# Editing an antibody Fv against general transcription factor IIH subunit 5

The target is general transcription factor IIH subunit 5, from Boreoeutheria: MVNVLKGVLIECDPAMKQFLLYLDESNALGKKFIIQDIDDTHVFVIAELVNVLQERVGELMDQNAFSLTQK

The starting Fv, with heavy (HC) and light (LC) chains each numbered sequentially: VH: EVQLVQSGAEVKKPGESLKISCKGSGYTFTTYFIGWVRQMPGKGLEWMGIIFPAFSWIRYSPSFQGQVTISADKSISTAYLQWSSLKASDTAMYYCARWNVKNGRTAFDIWGQGTMVTVSS VL: DIQMTQSPSTLSASVGDRVTITCRASQSIDDKLAWYQQRPGKAPKLLIYKVSNLESGVPSRFSGSGSGTEFTLTISSLQPDDFATYYCQHHHSSGSGITFGQGTKVEIK

The two are predicted to dock like this:
Amino acid sequence: MVNVLKGVLIECDPAMKQFLLYLDESNALGKKFIIQDIDDTHVFVIAELVNVLQERVGELMDQNAFSLTQK
Amino acid sequence: EVQLVQSGAEVKKPGESLKISCKGSGYTFTTYFIGWVRQMPGKGLEWMGIIFPAFSWIRYSPSFQGQVTISADKSISTAYLQWSSLKASDTAMYYCARWNVKNGRTAFDIWGQGTMVTVSS
Amino acid sequence: DIQMTQSPSTLSASVGDRVTITCRASQSIDDKLAWYQQRPGKAPKLLIYKVSNLESGVPSRFSGSGSGTEFTLTISSLQPDDFATYYCQHHHSSGSGITFGQGTKVEIK
Repeated sequence: MVNVLKGVLIECDPAMKQFLLYLDESNALGKKFIIQDIDDTHVFVIAELVNVLQERVGELMDQNAFSLTQK
Repeated sequence: EVQLVQSGAEVKKPGESLKISCKGSGYTFTTYFIGWVRQMPGKGLEWMGIIFPAFSWIRYSPSFQGQVTISADKSISTAYLQWSSLKASDTAMYYCARWNVKNGRTAFDIWGQGTMVTVSS
Repeated sequence: DIQMTQSPSTLSASVGDRVTITCRASQSIDDKLAWYQQRPGKAPKLLIYKVSNLESGVPSRFSGSGSGTEFTLTISSLQPDDFATYYCQHHHSSGSGITFGQGTKVEIK
């Protein structure tokens, strides 16, 4: 059976990339959200989880500026 | 060449404050977590907490919440562990270690040499 | 929260022996389990991550296996440098986050 996963390419700085990897490995959203780790500044994420991820990251972060850049 | 170098041994009295340091080199300091681990004399390893220096994001072990302060100065690639008022029971070896999540590793892959803290009256 | 219990606490062995150390979780866990070696007077050193993956530079006589609640570290033929204390460690997304076993000391017989 072939399942179609819709993904969003996220562009972020290397620090945010490592933080997202931490969240994925720690099951911070209760399930895996990374489809593909691409490079130091890009990761492919399950589309349905992008808004939840941004909200969760915002809850976990101090006042540091950050953004997830969708491509 | 990746290294974590800790500040030297400390001999203190109860009630004194202390801040020990852990300087990272040979890698991009701000893109990895740094953890602190206590080892009391003759005992095992105890995780105290971790910090992500880029965002000053800190997670403490419940056993150490409110007992110590973890911080970092990313401009000099240095993490810190500090006490406002030391107790004799704080006598221990303290390690810093780099937490690595790449390729599902989720482990402390690089360790500092340790800082011995002796608190006695 | 999850407790990690190692057995035995102390093990006496001779050079050339096969040594097996067990790490048992209080409930079923995923594969985020690592093993560390601490030689006397030295900092810990990562041996194995994700249950069975050898860290770069670790001799092939070390191996890890297990799943669920029981994990093992095996040294196929003990060498003089292997007399040390070994710790398992698990990273869990809830509770305390990172938990070490209490350690297993491997001593010369």

Nothing here has been assayed; all structures and effects on binding are a model's predictions.

Design 1. HC F55I, in CDR-H2, is computed to be unfavorable. The edit exchanges a flat aromatic ring for a smaller, branched side chain. The model cannot place the Fv reliably on the target before or after the change, so contacts offer no explanation. The starting design remains the running best.

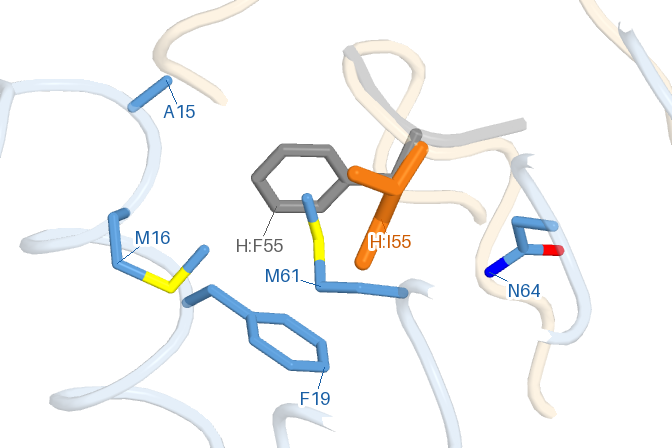
HC F55I, with the old side chain in gray, the new one in orange, and target A15, M16, F19, M61 and N64 in blue. The close-ups each come from a single predicted structure, whose polar contacts are dashed; the text counts only contacts that most of the models share.

Design 2. With HC F55L, the modelled interaction gets weaker than that of the starting design. Again neither version has a trustworthy binding geometry. Leucine and isoleucine branch differently yet both fall short, which suggests that hydrophobicity alone does not replace the ring. HC F55 stays.

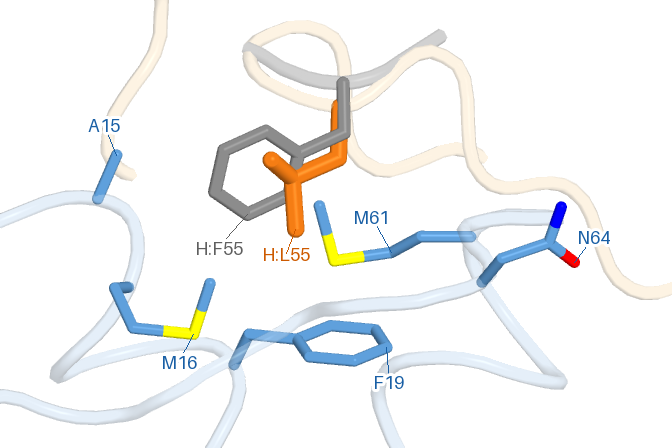
HC F55L beside target A15, M16, F19, M61 and N64.

Design 3. HC T106L, in CDR-H3, is predicted to boost binding greatly. The Fv now takes a well-defined position, with the leucine lying against target Y22, E25 and S26 along one side of a helix. Longer and less polar than threonine, leucine plausibly covers the tyrosine ring and the carbon stem of the glutamate better. This becomes the running best.

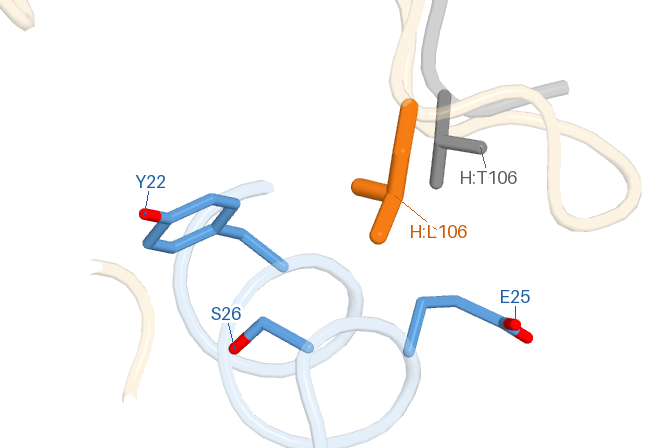
HC T106L with target Y22, E25 and S26.

Design 4. The CDR-H2 edit HC W57M is predicted to be harmful. Tryptophan rests against target F19, Y22 and L60 and hydrogen-bonds to the L60 backbone. Methionine keeps F19 and L60 and reaches target N64, but loses Y22 and the hydrogen bond. The site appears to favor a broad ring that carries a donor, and HC W57 is retained.

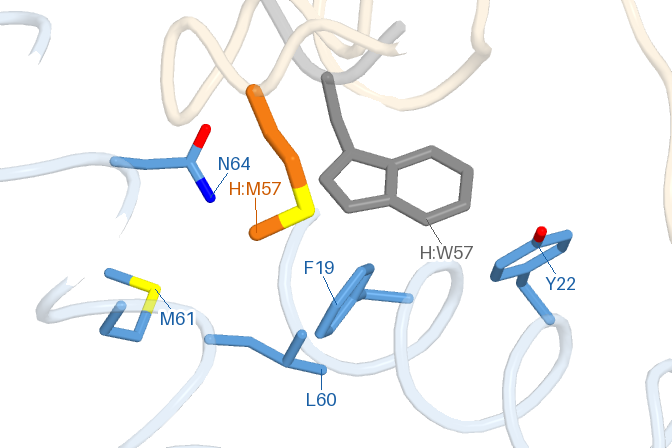
HC W57M among target F19, Y22, L60, M61 and N64.

Design 5. Together, HC L106Q and LC S94P are predicted to diminish binding. Glutamine keeps only target E25 of the leucine's partners, while the proline in CDR-L3 gives up the serine's glancing contact with target S26, N27 and A28. HC V101 and HC K102 gain contact with target Q18, but LC H91 loses its hydrogen bond to target Y22 and its packing against S26. Poorer coverage of Y22 and S26 is a likely cost, though either edit could be responsible. Neither is kept.

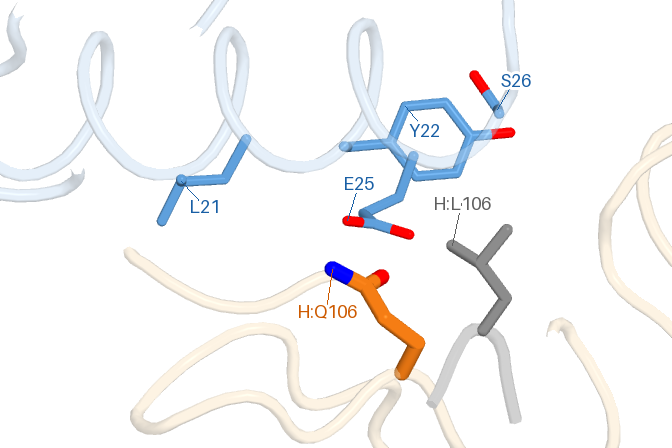
HC L106Q near target L21, Y22, E25 and S26.

Design 6. HC L106W is computed to be strongly unfavorable. Tryptophan meets target L21, Y22 and E25, leaving S26, and the Fv shifts. HC T31 gains contacts with target A15 and Q18, and HC I50 with Y22. However, HC F55 leaves A15, HC V101 leaves Y22, and the hydrogen bond from LC H91 to Y22 breaks. The indole seems too bulky to fit without disturbing its neighbors, so leucine stays.

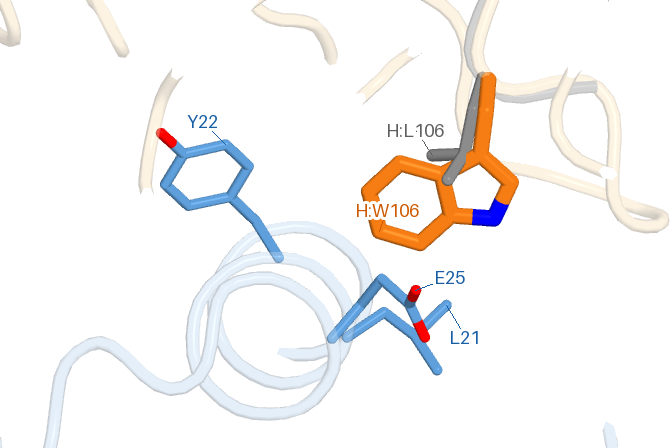
HC L106W with target L21, Y22 and E25, the old binder laid onto the new pose.

Design 7. When HC F33Y is combined with LC S94A, the modelled interaction gets much weaker. Beforehand, HC F33 in CDR-H1 presses against target F19 and Y22, and LC S94 only grazes the target; afterward, the Fv has no reliable placement. An added hydroxyl may be hard to accommodate among those aromatic rings, but its effect cannot be separated from that of the alanine. Both edits are dropped.

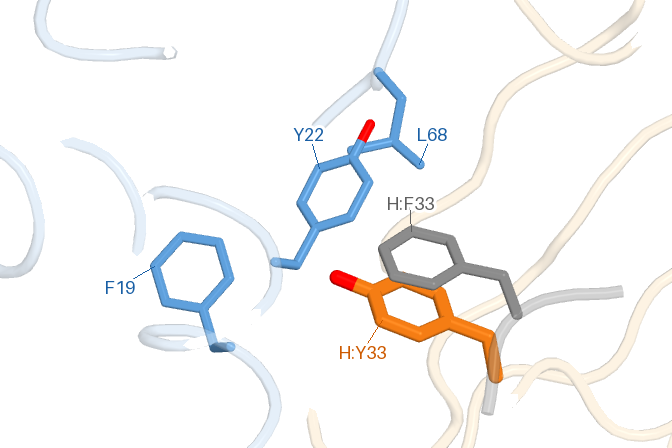
HC F33Y alongside target F19, Y22 and L68.

Design 8. HC G104D and HC L106V, both in CDR-H3, are predicted to be very harmful as a pair. The model no longer settles on a binding geometry. The glycine skims target E25, so aspartate could bring charge repulsion as well as restrict the loop. Valine may also be too short to span target Y22, E25 and S26 as leucine does. The running best is unchanged.

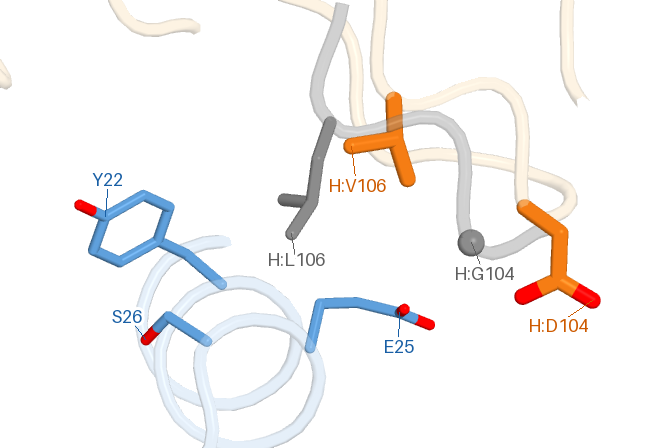
HC L106V and HC G104D with target Y22, E25 and S26.

Design 9. HC T31L with HC K102R is computed to be favorable. In CDR-H1, threonine contacts only target P14, whereas leucine extends across P14, A15 and Q18 at the start of the helix. Neither lysine nor arginine at HC position 102 holds a lasting contact here. Wider nonpolar coverage by the leucine is the more visible explanation, although the edits are not tested apart. Both enter the running best.

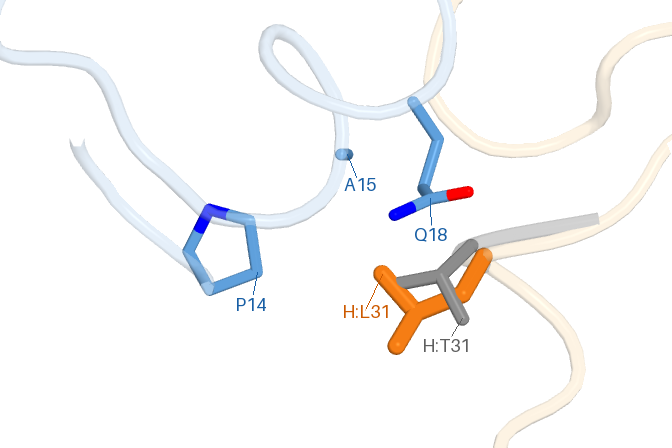
HC T31L beside target P14, A15 and Q18.

Design 10. The CDR-L3 edits LC H91F and LC G95S are predicted to be harmless, leaving modelled binding about the same. Phenylalanine preserves the histidine's packing against target Y22 and S26 but cannot hydrogen-bond to Y22. LC position 95 has no steady partner in either form. Elsewhere, LC S93 gains a hydrogen bond to the backbone of target E25, and HC L106 loses S26. Gains and losses may cancel, and the pair is not adopted.

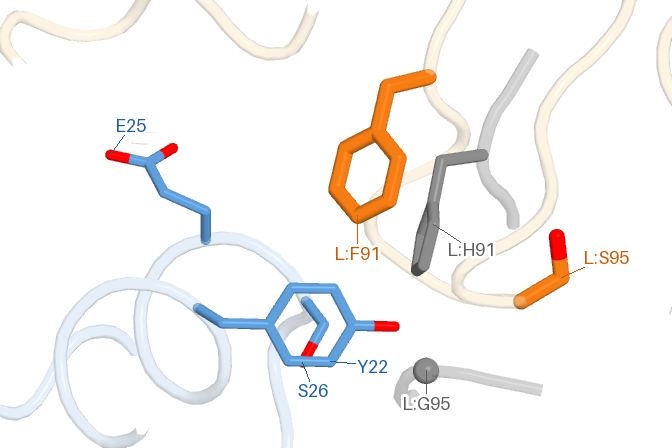
LC H91F and LC G95S near target Y22, E25 and S26.

Design 11. HC T30I and HC F52I together are predicted to diminish binding sharply. HC position 30 merely brushes target A15 with either side chain. In CDR-H2, by contrast, HC F52 spans target A15, Q18 and F19, and isoleucine retains only F19. The Fv moves: HC R59 finds target F66, but HC L31 loses A15 and HC F55 loses F19 and M61. The ring at HC position 52 probably helps seat this whole patch. Neither edit is carried forward.

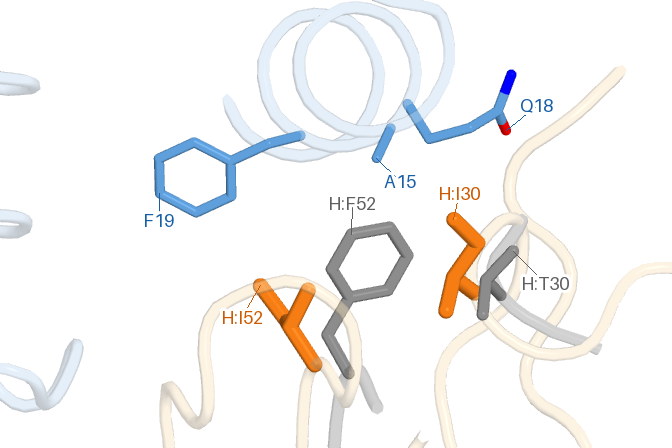
HC F52I and HC T30I with target A15, Q18 and F19.

Design 12. With HC F33W and HC F55Y, the modelled interaction gets weaker. Tryptophan adds target Q18 to the existing contacts with F19 and Y22, and HC W57 picks up target N64. Tyrosine keeps target A15, M16 and M61 and hydrogen-bonds to D13 and the M16 backbone, but loses F19. New hydrogen bonds must repay the cost of removing polar groups from water, and these may not; the larger ring at HC position 33 could also cause crowding. Both phenylalanines stay.

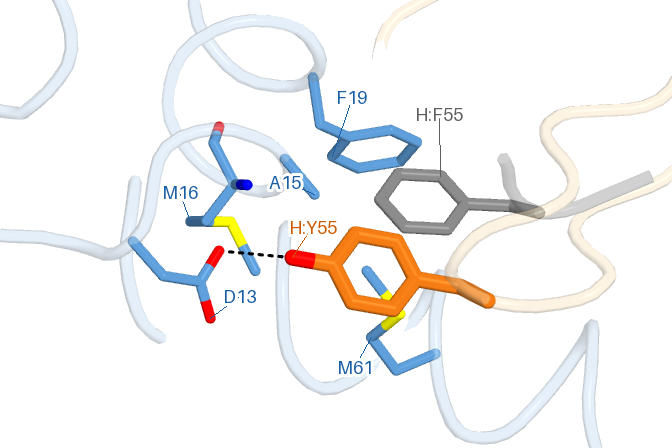
HC F55Y among target D13, A15, M16, F19 and M61.

Design 13. The combination of LC H91T and LC S93Q is computed to be highly unfavorable. Threonine loses both the packing and the hydrogen bond that histidine makes with target Y22, and scarcely reaches S26. HC L106 also parts from S26. Glutamine makes firmer contact with target N27 than serine does, apparently without compensating. Since design 10 tolerates phenylalanine at LC position 91, losing the ring probably matters more than losing the hydrogen bond. The running best stands.

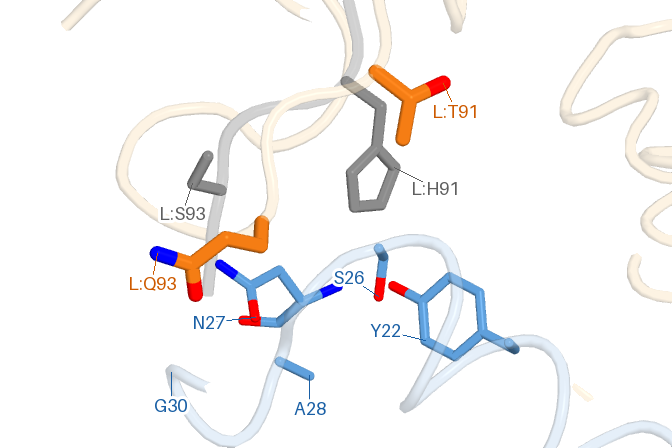
LC S93Q and LC H91T beside target Y22, S26, N27 and A28.

Design 14. LC H91F, LC S94D and LC S96G are jointly predicted to be helpful. Phenylalanine gives up the hydrogen bond to target Y22 but lies across Y22, E25 and S26. The aspartate and glycine make light contact around S26, where the serines had no steady partners. HC V101 gains target L21, HC R102 gains Q18, and LC K32 hydrogen-bonds to the E25 backbone. In exchange, HC F33 loses F19, HC L106 loses S26, and HC W57 loses its bond to the L60 backbone. LC H91F brings no gain with its partner in design 10, so the neighboring edits may help by reshaping CDR-L3. All three join the running best.

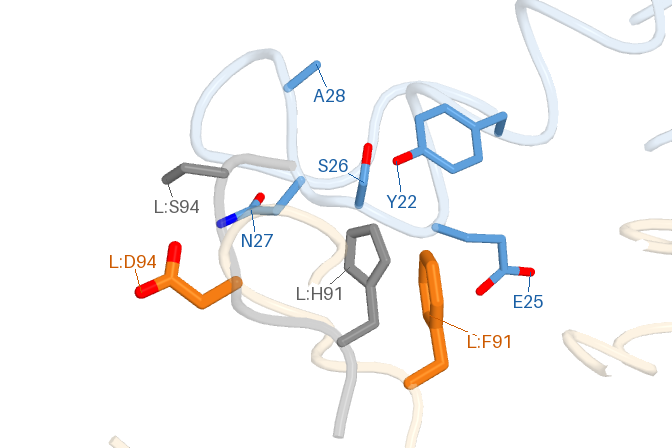
LC H91F and LC S94D with target Y22, E25, S26, N27 and A28.

Design 15. After HC W99F and HC N103G, both in CDR-H3, the modelled interaction gets stronger. Neither new residue holds a contact with the target, and the tryptophan's faint touch on target Y22 disappears. The visible gain is a hydrogen bond from HC R102 to target Q18. A smaller ring and a more flexible backbone may let the loop position that arginine better, but direct contacts do not explain the result. Both edits are carried forward.

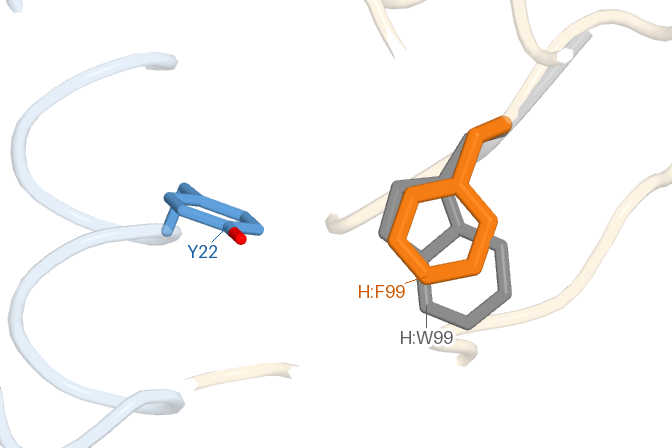
HC W99F and target Y22.

Design 16. HC R102N with LC K32R is computed to be roughly neutral. Asparagine keeps the hydrogen bond to target Q18 without the arginine's packing. In CDR-L1, the new arginine keeps the salt bridge to target E25 but loses the lysine's bond to its backbone, and it remains near the like charge of target K32. The main polar pairings survive, which may explain the tolerance. The running best does not change.

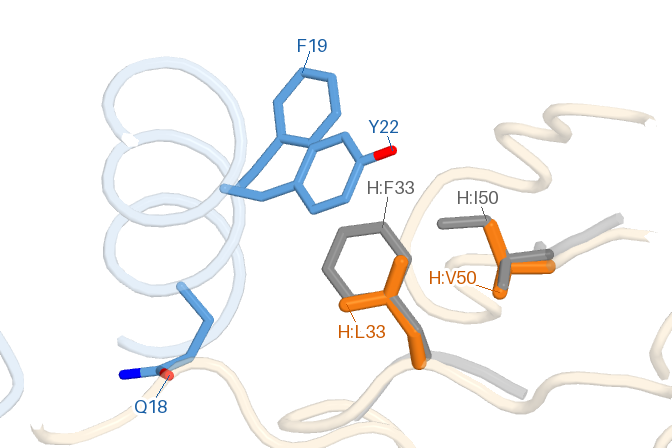
LC K32R near target E25 and target K32.

Design 17. Pairing HC F33L with HC I50V is predicted to be harmful. Both original residues lie against target Y22. Leucine maintains that contact, but the shorter valine hardly reaches it, and HC F52 loses target A15. Trimming both side chains probably loosens the fit around the tyrosine, and the pair is discarded.

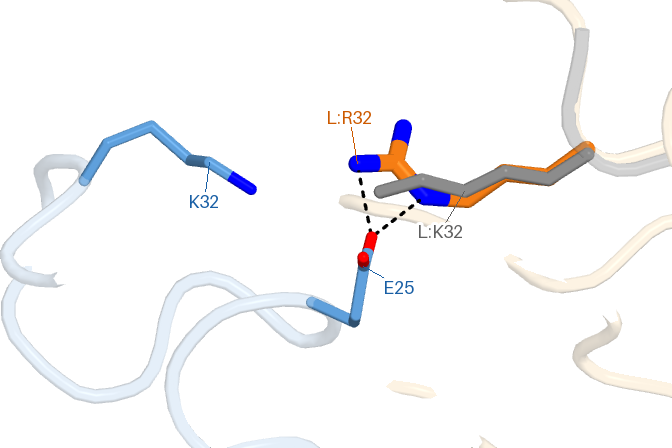
HC F33L and HC I50V with target Q18, F19 and Y22.

Design 18. LC D94Y and LC G96R are together predicted to diminish binding. Tyrosine replaces the aspartate's light touch with packing against target N27 and a main-chain hydrogen bond to S26. Arginine finds no steady partner where glycine skims target Y22 and S26. LC K32 gains packing against target E25 but loses its bond to that backbone, and LC G95 loses its main-chain bond to S26. The bulkier residues seem to rearrange the loop at a net cost, and neither is kept.

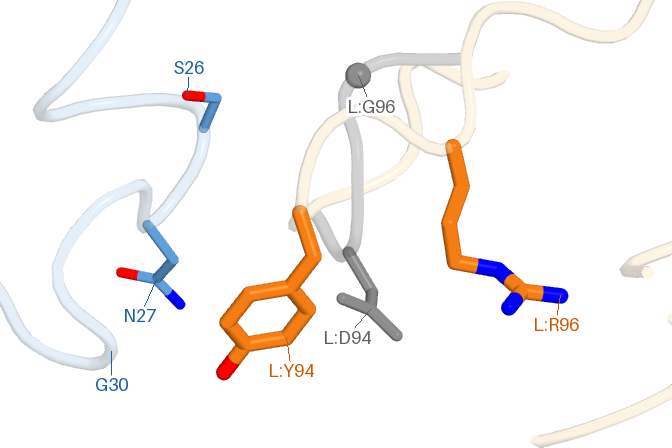
LC D94Y and LC G96R with target S26, N27 and G30, the old binder laid onto the new pose.

The best overall is design 15, which has a confidently modelled interface and is predicted to bind far better than the start. It carries HC T31L, W99F, K102R, N103G and T106L, with LC H91F, S94D and S96G.

Its sequence is: VH: EVQLVQSGAEVKKPGESLKISCKGSGYTFTLYFIGWVRQMPGKGLEWMGIIFPAFSWIRYSPSFQGQVTISADKSISTAYLQWSSLKASDTAMYYCARFNVRGGRLAFDIWGQGTMVTVSS VL: DIQMTQSPSTLSASVGDRVTITCRASQSIDDKLAWYQQRPGKAPKLLIYKVSNLESGVPSRFSGSGSGTEFTLTISSLQPDDFATYYCQHFHSDGGGITFGQGTKVEIK

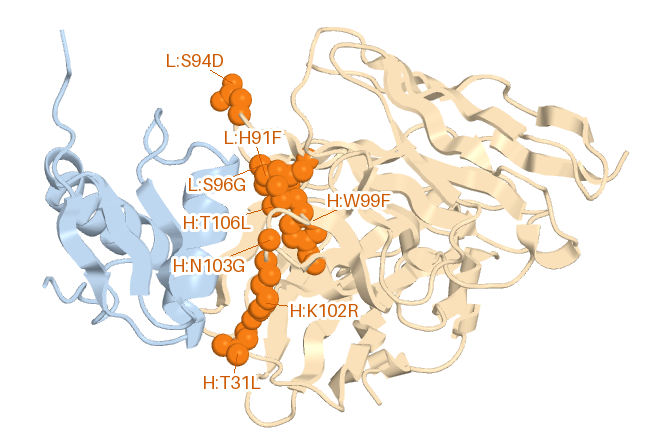
The final complex, with the target in pale blue, the binder in pale orange, and side chains that differ from the start as orange spheres.

The predictions favor a largely aromatic and nonpolar surface laid along the target helix from P14 to S26. HC F52, F55 and W57 surround target F19, together extending to A15, L60 and M61. Target Y22 is enclosed by HC F33, I50, W57 and V101 and by a ring at LC position 91. Leucine suits HC position 31, over target P14 and A15, and HC position 106, against target E25, where it gives the only large predicted gain from a single edit.

Around this core, the predictions favor a hydrogen-bonding side chain at HC position 102 for target Q18, a positive charge at LC position 32 for target E25, and a CDR-L3 shape that brings the LC G95 backbone to target S26. They disfavor replacing the CDR-H2 rings with aliphatic side chains and putting tryptophan at HC position 106. On the less certain evidence of combined edits, they also argue against a shorter or polar residue there, hydroxyls on HC F33 or F55, smaller side chains in place of those enclosing target Y22, an acid beside target E25, and bulk at LC positions 94 and 96.